# Reading a minibinder interface with an Actinomadura DUF695 protein

The target is a DUF695 domain-containing protein from Actinomadura, possibly a single domain of it.

Target sequence: MFLKFAFTGDGFGTEPERGAIYALAHQLEEVLEAAGDGEVAGHEFGQGAAEIYLYGPDAGALLQAIRPALRTATPRPTEAVLRYGDLDDDGCRVEVIPL

Starting binder sequence: SELRSPVTDELIDLVADEPGVRIIEVPEPGGDPVFLVRVNGGEPIRHPARDPNAYAILRAAILRRLAQ

This is the structural model for those sequences.
């Protein structure tokens, strides 16, 4: 599963924008640790966007656990992309959920 | 776990004006973190994130790729 974010520019985000992505990732790590539904695994920056990568046994449970935190998130994610498969499974089922 | 690497910020500073670059930090299969730097959609430049020399090695590789 990953969350997508749009920056105001077309690059890697401003320092405040990147700082906000890291702060949200830390908050989500605490939520998932408490729920036991997964972990924050990584990130991506560039081309005017950011992504936060989340891993767990069930992508739906991941989203359900973090959704209350996402409602008040700054920055607000534009969508969640749920992958129902392993990291190396390019053919896994994918669900895109607008946020 | 450690979510923010100073190497990511240094790499962003290096390529700030390169719109075709993406900077990625994710686990490999097996769990060890790696940097992936994708230049204009080509094969990603890959290096272990835990290597204390990661920035110097990635900087050299990125600059070579950008010169092509």
């Amino acid at each position: 599963m990953f969350l997508k974010f749009a920056f105001t520019g077309d690059g890697f985000g401003t320092e405040p924008e990147r700082g906000a992505i890291y702060a949200l990732a830390h908050q989500l790590e605490e939520v998932l640790e408490a729920a036991g539904d997964g972990e924050v695994a990584g990130h991506e920056f560039g081309q005017g966007a950011a992504e936060i990568y989340l891993y767990g046994p069930d992508a739906g449970a991941l989203l359900q656990a973090i959704r209350p935190a996402l409602r008040t998130a700054t920055p607000r994610p534009t969508e969640a992309v749920l992958r129902y498969g392993d990291l190396d499974d390019d053919g896994c089922r994918v669900e895109v959920i607008p946020l | 776990s450690e979510l923010r690497s100073p190497v990511t910020d240094e790499l962003i500073d290096l390529v700030a004006d390169e719109p075709g670059v993406r900077i990625i930090e994710v686990p490999e299969p097996g769990g060890d973190p790696v940097f992936l730097v994708r230049v204009n959609g080509g094969e990603p430049i890959r290096h272990p994130a835990r290597d204390p020399n990661a920035y110097a090695i990635l900087r050299a590789a990125i600059l070579r790729r950008l010169a092509q």

Every structure and outcome here reflects how a computational model sees the interface, and none is a laboratory measurement.

## The first helix and the pairing strand

Trial 1 makes T8N in the starting binder, our initial reference. T8, on the first helix, rests against target F45. Predicted affinity decreases sharply, and the binder can no longer be placed reliably. Asparagine is more polar and lacks threonine's methyl group, so it probably suits the aromatic ring poorly.

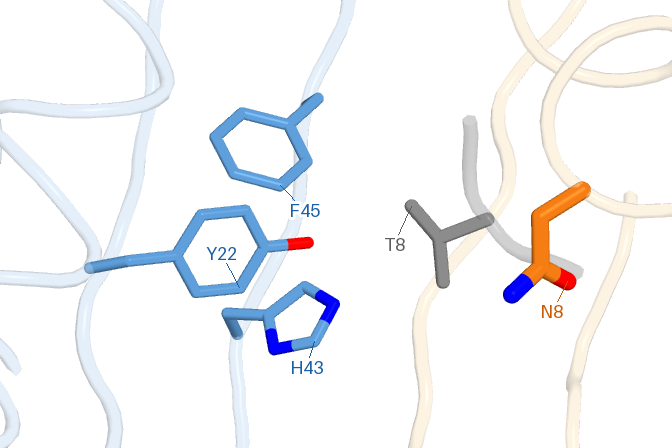
T8N overlaid on the reference pose near target Y22, H43 and F45, with the old side chain gray, the new one orange and target residues blue. Dashes in these pictures mark polar contacts in a single prediction; the description keeps to bonds found in a majority of the models.

Trial 2 makes I24R on the binder's first strand, which pairs with a target strand. The isoleucine lies against target E44. Predicted binding is stronger, and this variant becomes the reference. R24 keeps that contact, adds a salt bridge to E44, and touches and hydrogen bonds to target Y53. Nearby, binder R22 gains a salt bridge to target E51. A long, positive side chain seems well matched to this acidic surface.

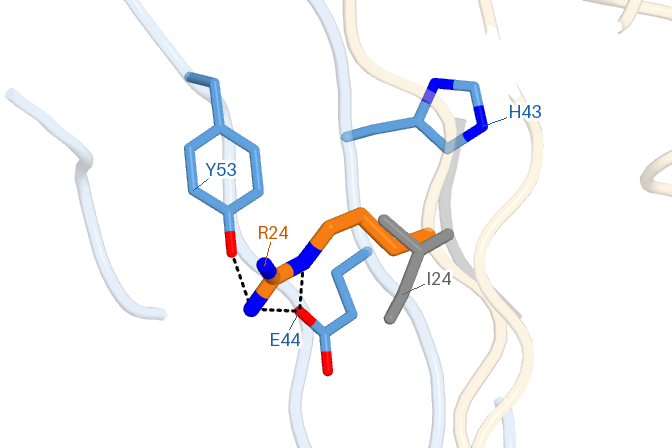
I24R beside target H43, E44 and Y53.

## Along the strand and its neighbouring helix and loops

Trial 3 combines L3K and I23Y. Binder L3, in the N-terminal loop, touches target V40, while I23 meets target F12 and shares a backbone hydrogen bond with target F45. Computed binding goes down steeply, leaving no dependable model of the complex. Tyrosine may crowd F12, or lysine may suit V40 poorly, but the effects cannot be separated.

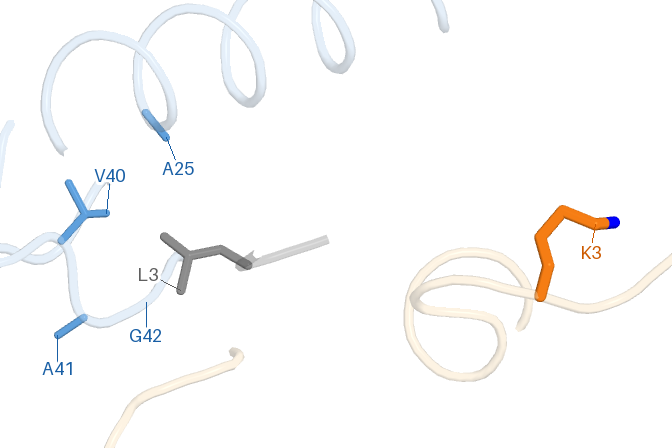
L3K overlaid on the reference pose near target A25, V40, A41 and G42.

Trial 4 places E18P in a binder loop, where the glutamate only grazes target F12. Predicted binding is much weaker, and the binder's position becomes uncertain. So slight a contact does not explain this; proline may restrict the loop joining the helix to the strand.

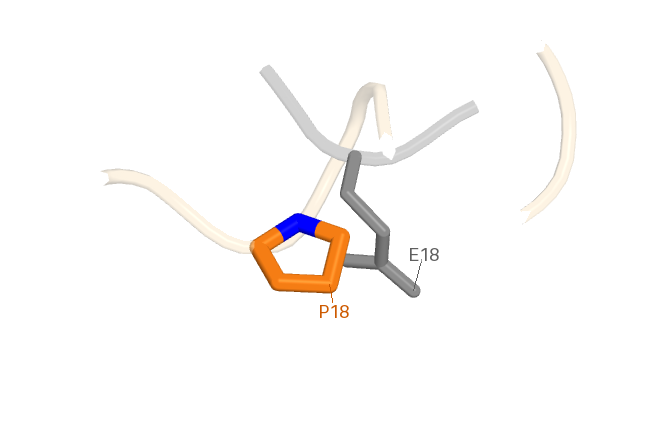
E18P, with no target residue close enough to draw.

Trial 5 tests R22H. This strand arginine lies along target E44, G46 and Q47, forms salt bridges with E44 and E51, and hydrogen bonds to the G46 backbone. Predicted affinity decreases greatly, with no reliable docking. Histidine, shorter and mostly neutral, probably cannot engage the glutamates in the same way.

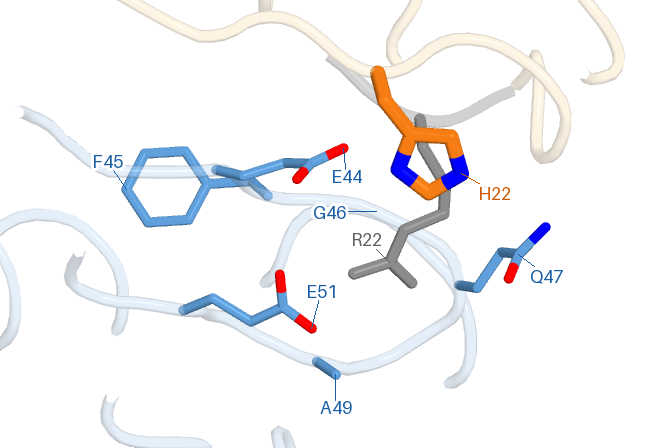
R22H among target E44, F45, G46, Q47 and E51.

Trial 6 makes V26D farther along the strand, where valine sits against target Y53. Computed binding goes down a long way. D26 trades that contact for a hydrogen bond to target Y55, and the binder's N-terminus picks up contacts with target A25, V40 and H43. These gains apparently cannot offset losing nonpolar packing and bringing a negative charge to an acidic surface.

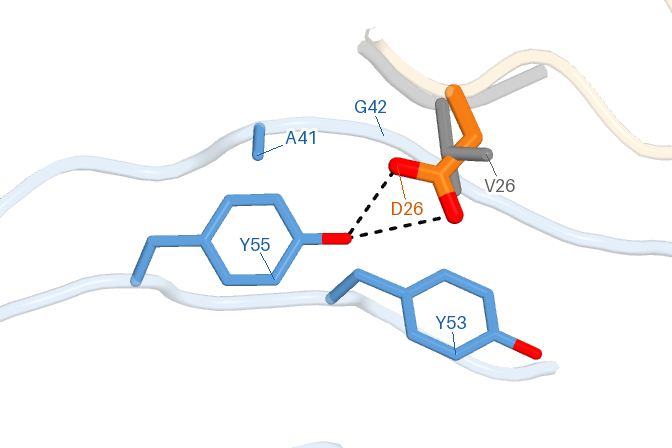
V26D near target A41, G42, Y53 and Y55.

Trial 7 pairs S1H with V15F. Binder S1 brushes target E29, and V15, on the first helix, contacts target F12. Predicted binding is far weaker, and the model cannot settle on a complex. Phenylalanine may be too bulky beside F12, although S1H could also contribute.

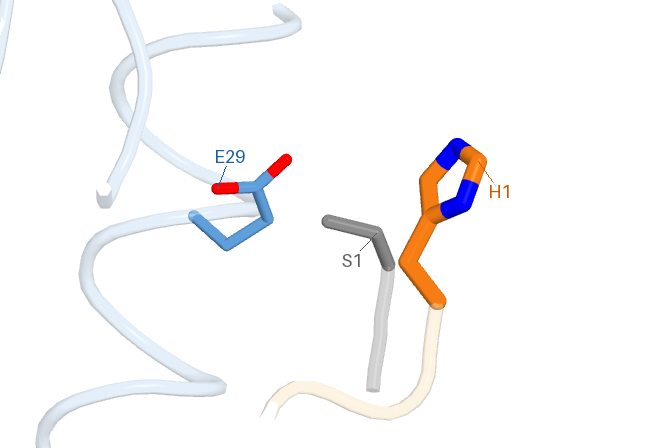
S1H beside target E29.

## The F12 patch and the N-terminal loop

Trial 8 makes I23V, shortening the strand residue that touches target F12 and pairs with the backbone of target F45. Predicted affinity decreases sharply, and no trustworthy placement remains. Valine generally suits strands, so the likelier problem is that this patch needs the extra reach of isoleucine.

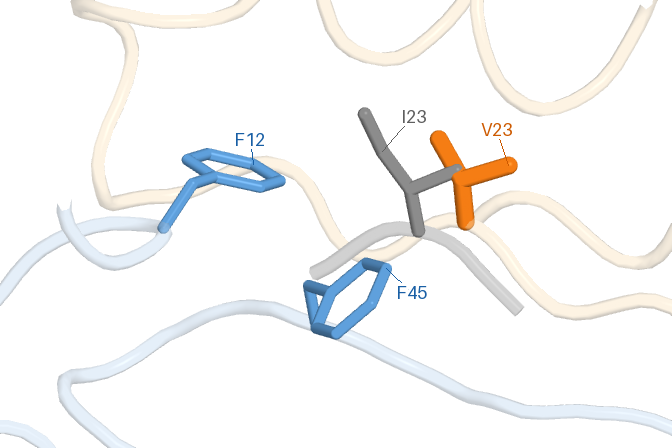
I23V next to target F12 and F45.

Trial 9 joins I12A with E18K. From the first helix, binder I12 contacts target F12, R18 and F45, whereas binder E18 only skims F12. Computed binding goes down heavily, with the arrangement of the chains left in doubt. Alanine plausibly leaves a hole in the hydrophobic cluster, but the loop's charge reversal may matter too.

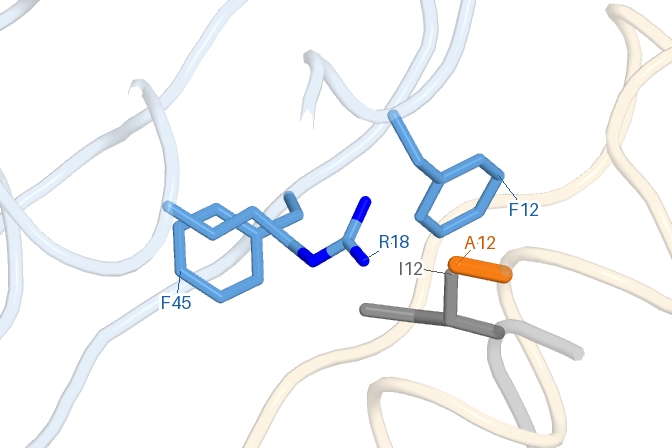
I12A facing target F12, R18 and F45.

Trial 10 tests L3A, trimming the loop leucine that rests on target V40. Predicted binding is much weaker. A3 makes no lasting contact with the target, which suggests that the loop loses a foothold and gets nothing in exchange.

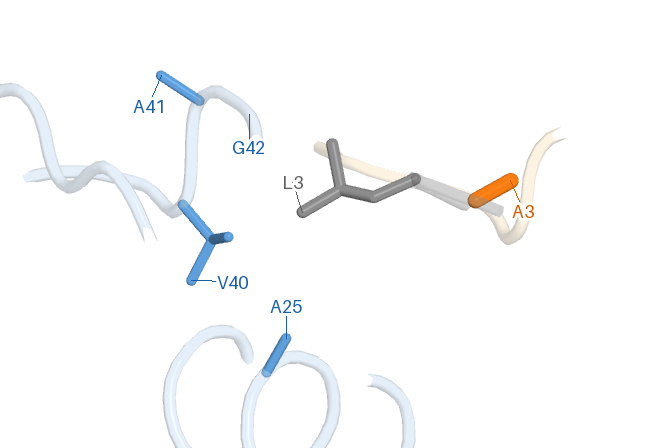
L3A near target A25, V40, A41 and G42.

Trial 11 makes I23N, again replacing the isoleucine that meets target F12 and the F45 backbone. There is a large decrease in predicted affinity, and the docking is unreliable. Asparagine is polar and, like valine, probably fails to reproduce isoleucine's close hydrophobic fit.

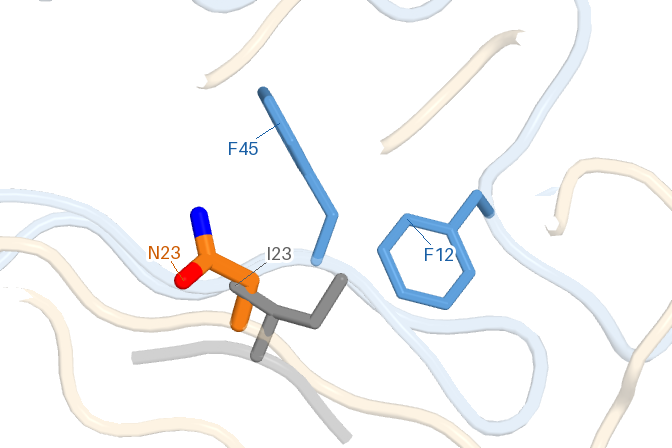
I23N next to target F12 and F45.

Trial 12 introduces L3E at the leucine touching target V40. Computed binding is essentially unchanged, so the reference keeps L3. E3 only brushes target Y22 and H26, but binder E2 now contacts target A25 and G42 and hydrogen bonds to the G42 backbone. This compensation by a neighbour may be why glutamate is tolerated where alanine is not.

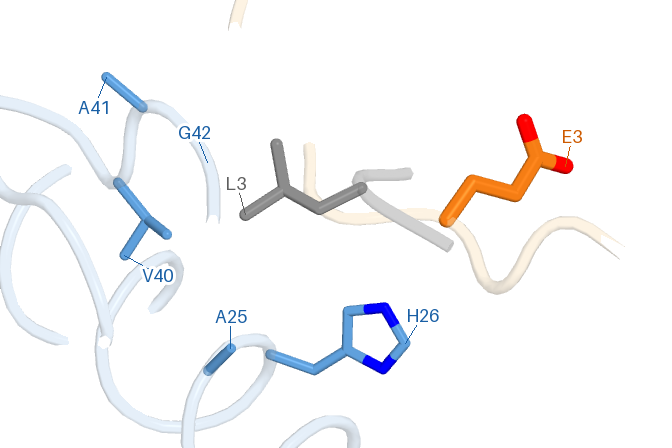
L3E near target A25, H26, V40 and G42.

## The N-terminal loop and the far end of the strand

Trial 13 combines E2M and E25H. In the reference, binder E2 has no persistent target contact, while E25 lies against target H43 and pairs with its backbone. Predicted affinity increases greatly, and both mutations join I24R in the reference.

M2 nestles among target Y22, A25, V40, G42 and H43, and its backbone hydrogen bonds to target E29. H25 keeps the backbone pairing but not the packing, and the backbone of binder L3 gains a hydrogen bond to H43. Either the new packing or the removal of negative charge near an acidic target could help, and neither mutation can be credited alone.

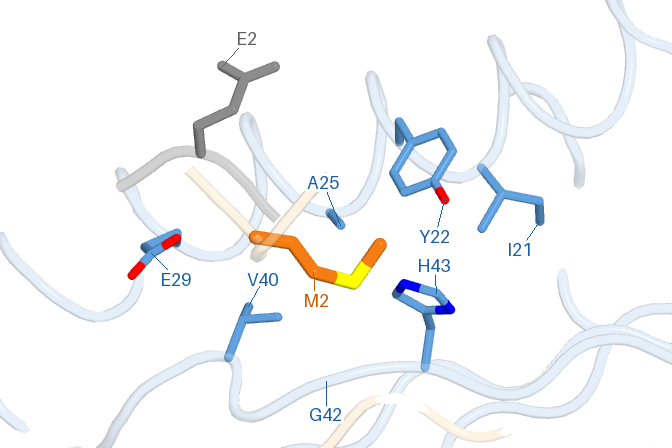
E2M, with the earlier binder overlaid on the new pose, near target Y22, A25, E29, V40, G42 and H43.

Trial 14 makes P27R at the end of the strand, where proline contacts target A41. Computed binding goes up, and the mutation is carried forward. R27 forms a salt bridge with target E39 and a backbone hydrogen bond with A41, while binder P29 settles against target Y55. Arginine offers both a positive charge and the backbone NH that proline lacks, so charge pairing and longer strand pairing may each contribute.

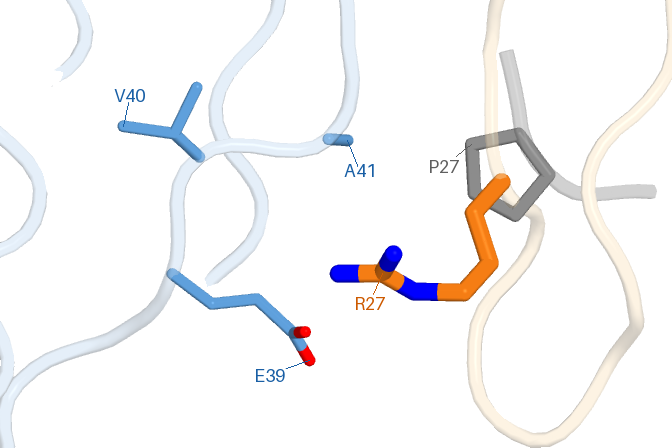
P27R alongside target E39, V40 and A41.

Trial 15 tests M2N. In the current reference, the methionine touches target Y22 and A25, and its backbone bonds to target E29. Predicted binding stays about level, and M2 is retained. N2 has no stable contact, and the backbone hydrogen bonds from binder S1 and L3 also disappear. Methionine's packing thus looks dispensable here, hinting that the gain in trial 13 owes more to losing E2 or to E25H.

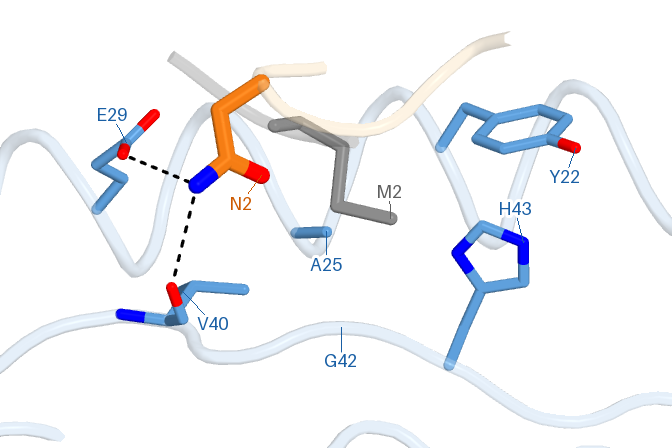
M2N near target Y22, A25, E29 and H43.

## The second helix and the surface around Y53 and Y55

Trial 16 makes A60G and I62L in the binder's second helix, where neither residue keeps contact with the target. Predicted affinity hardly moves, and the reference stands. The new residues also stay off the interface, which probably explains the tolerance. Elsewhere, binder D9 gains a salt bridge to target R18, and binder S1 loses its bond to target E29.

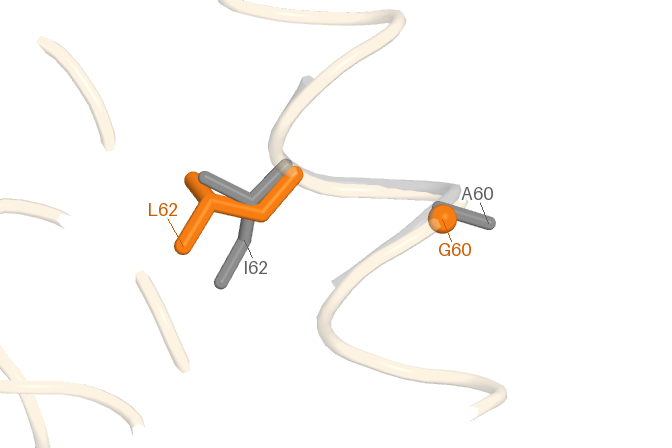
A60G and I62L, with no target residue close enough to draw.

Trial 17 makes R24Y, replacing the arginine that forms a salt bridge with target E44 and a hydrogen bond with target Y53. Computed binding goes down sharply, and the binder cannot be positioned with confidence. Tyrosine lacks the charge, but so does the starting isoleucine, which still docks, so the rigid ring may also fit badly.

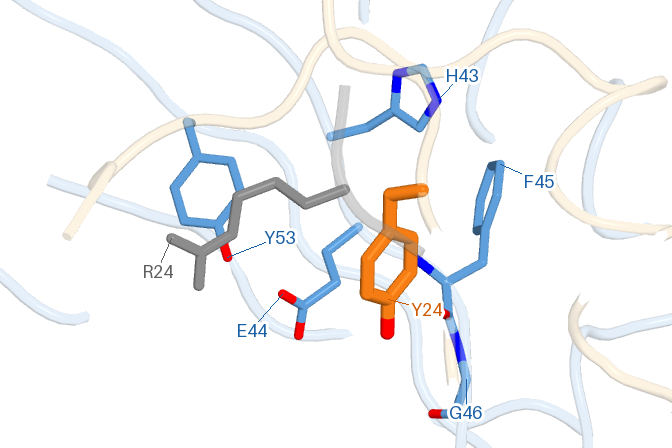
R24Y overlaid on the reference pose near target H43, E44, F45, G46 and Y53.

Trial 18 places P29A in the loop after the strand, where proline leans on target Y55. Predicted binding is about the same, and the reference keeps P29. Alanine only grazes Y55, binder R27 gains a hydrogen bond to the target V40 backbone, and the N-terminal contacts shuffle. The proline's contact appears to be peripheral.

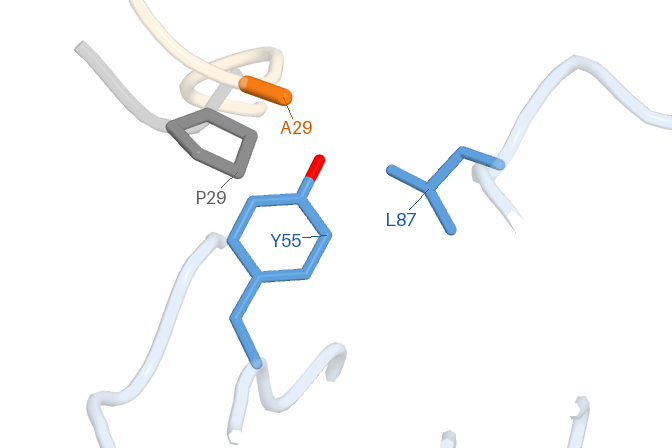
P29A near target Y55 and L87.

Trial 19 combines L11A and R24I. Binder L11, in the first helix, has no regular target contact, while R24 engages target E44 and Y53. Predicted affinity decreases greatly. I24 still touches E44 but loses the salt bridge and the Y53 interactions, although binder I12 gains contact with target F45. The direction agrees with trial 2, but L11A may add to the loss by loosening the binder's own packing.

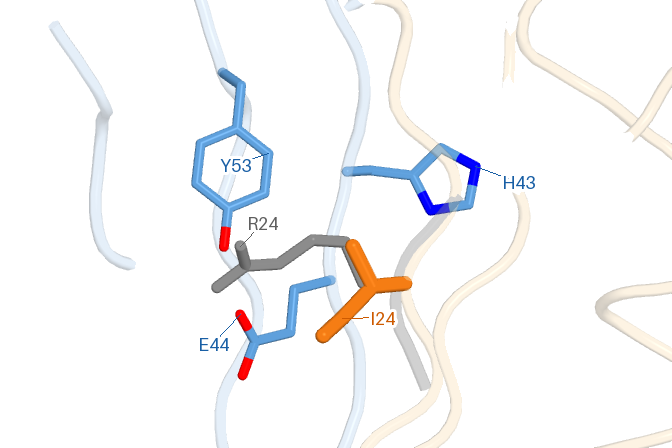
R24I beside target H43, E44 and Y53.

## The interface as a whole

The best design carries E2M, I24R, E25H and P27R. Its interface is modelled with confidence, and its predicted binding is far stronger than that of the starting binder.

Final binder sequence: SMLRSPVTDELIDLVADEPGVRIRHVREPGGDPVFLVRVNGGEPIRHPARDPNAYAILRAAILRRLAQ

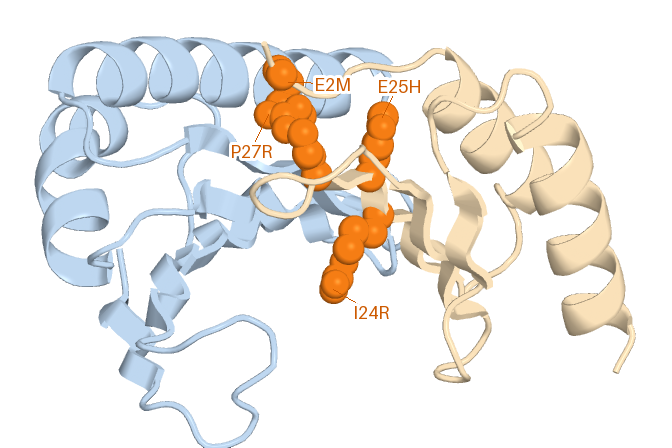
The final complex, with the target pale blue, the binder pale orange and side chains that differ from the start as orange spheres.

The predictions favor a binder strand whose backbone at positions 23, 25 and 27 pairs with target F45, H43 and A41. Along it, they favor arginines at 22, 24 and 27 to meet target E51, E44 and E39, and nonpolar valine at 26 against target Y53. Around target F12 and F45, they prefer isoleucine at binder position 23 and threonine at 8, with less direct support for aliphatic side chains at 12 and 15.

M2 and H25 are favored together over the starting glutamates, though asparagine serves about as well at 2. Binder positions 29, 60 and 62 tolerate the changes tried. The predictions argue against resizing I23 or making it polar, and against asparagine at 8, histidine at 22, tyrosine at 24, aspartate at 26, alanine at 3 and proline at 18.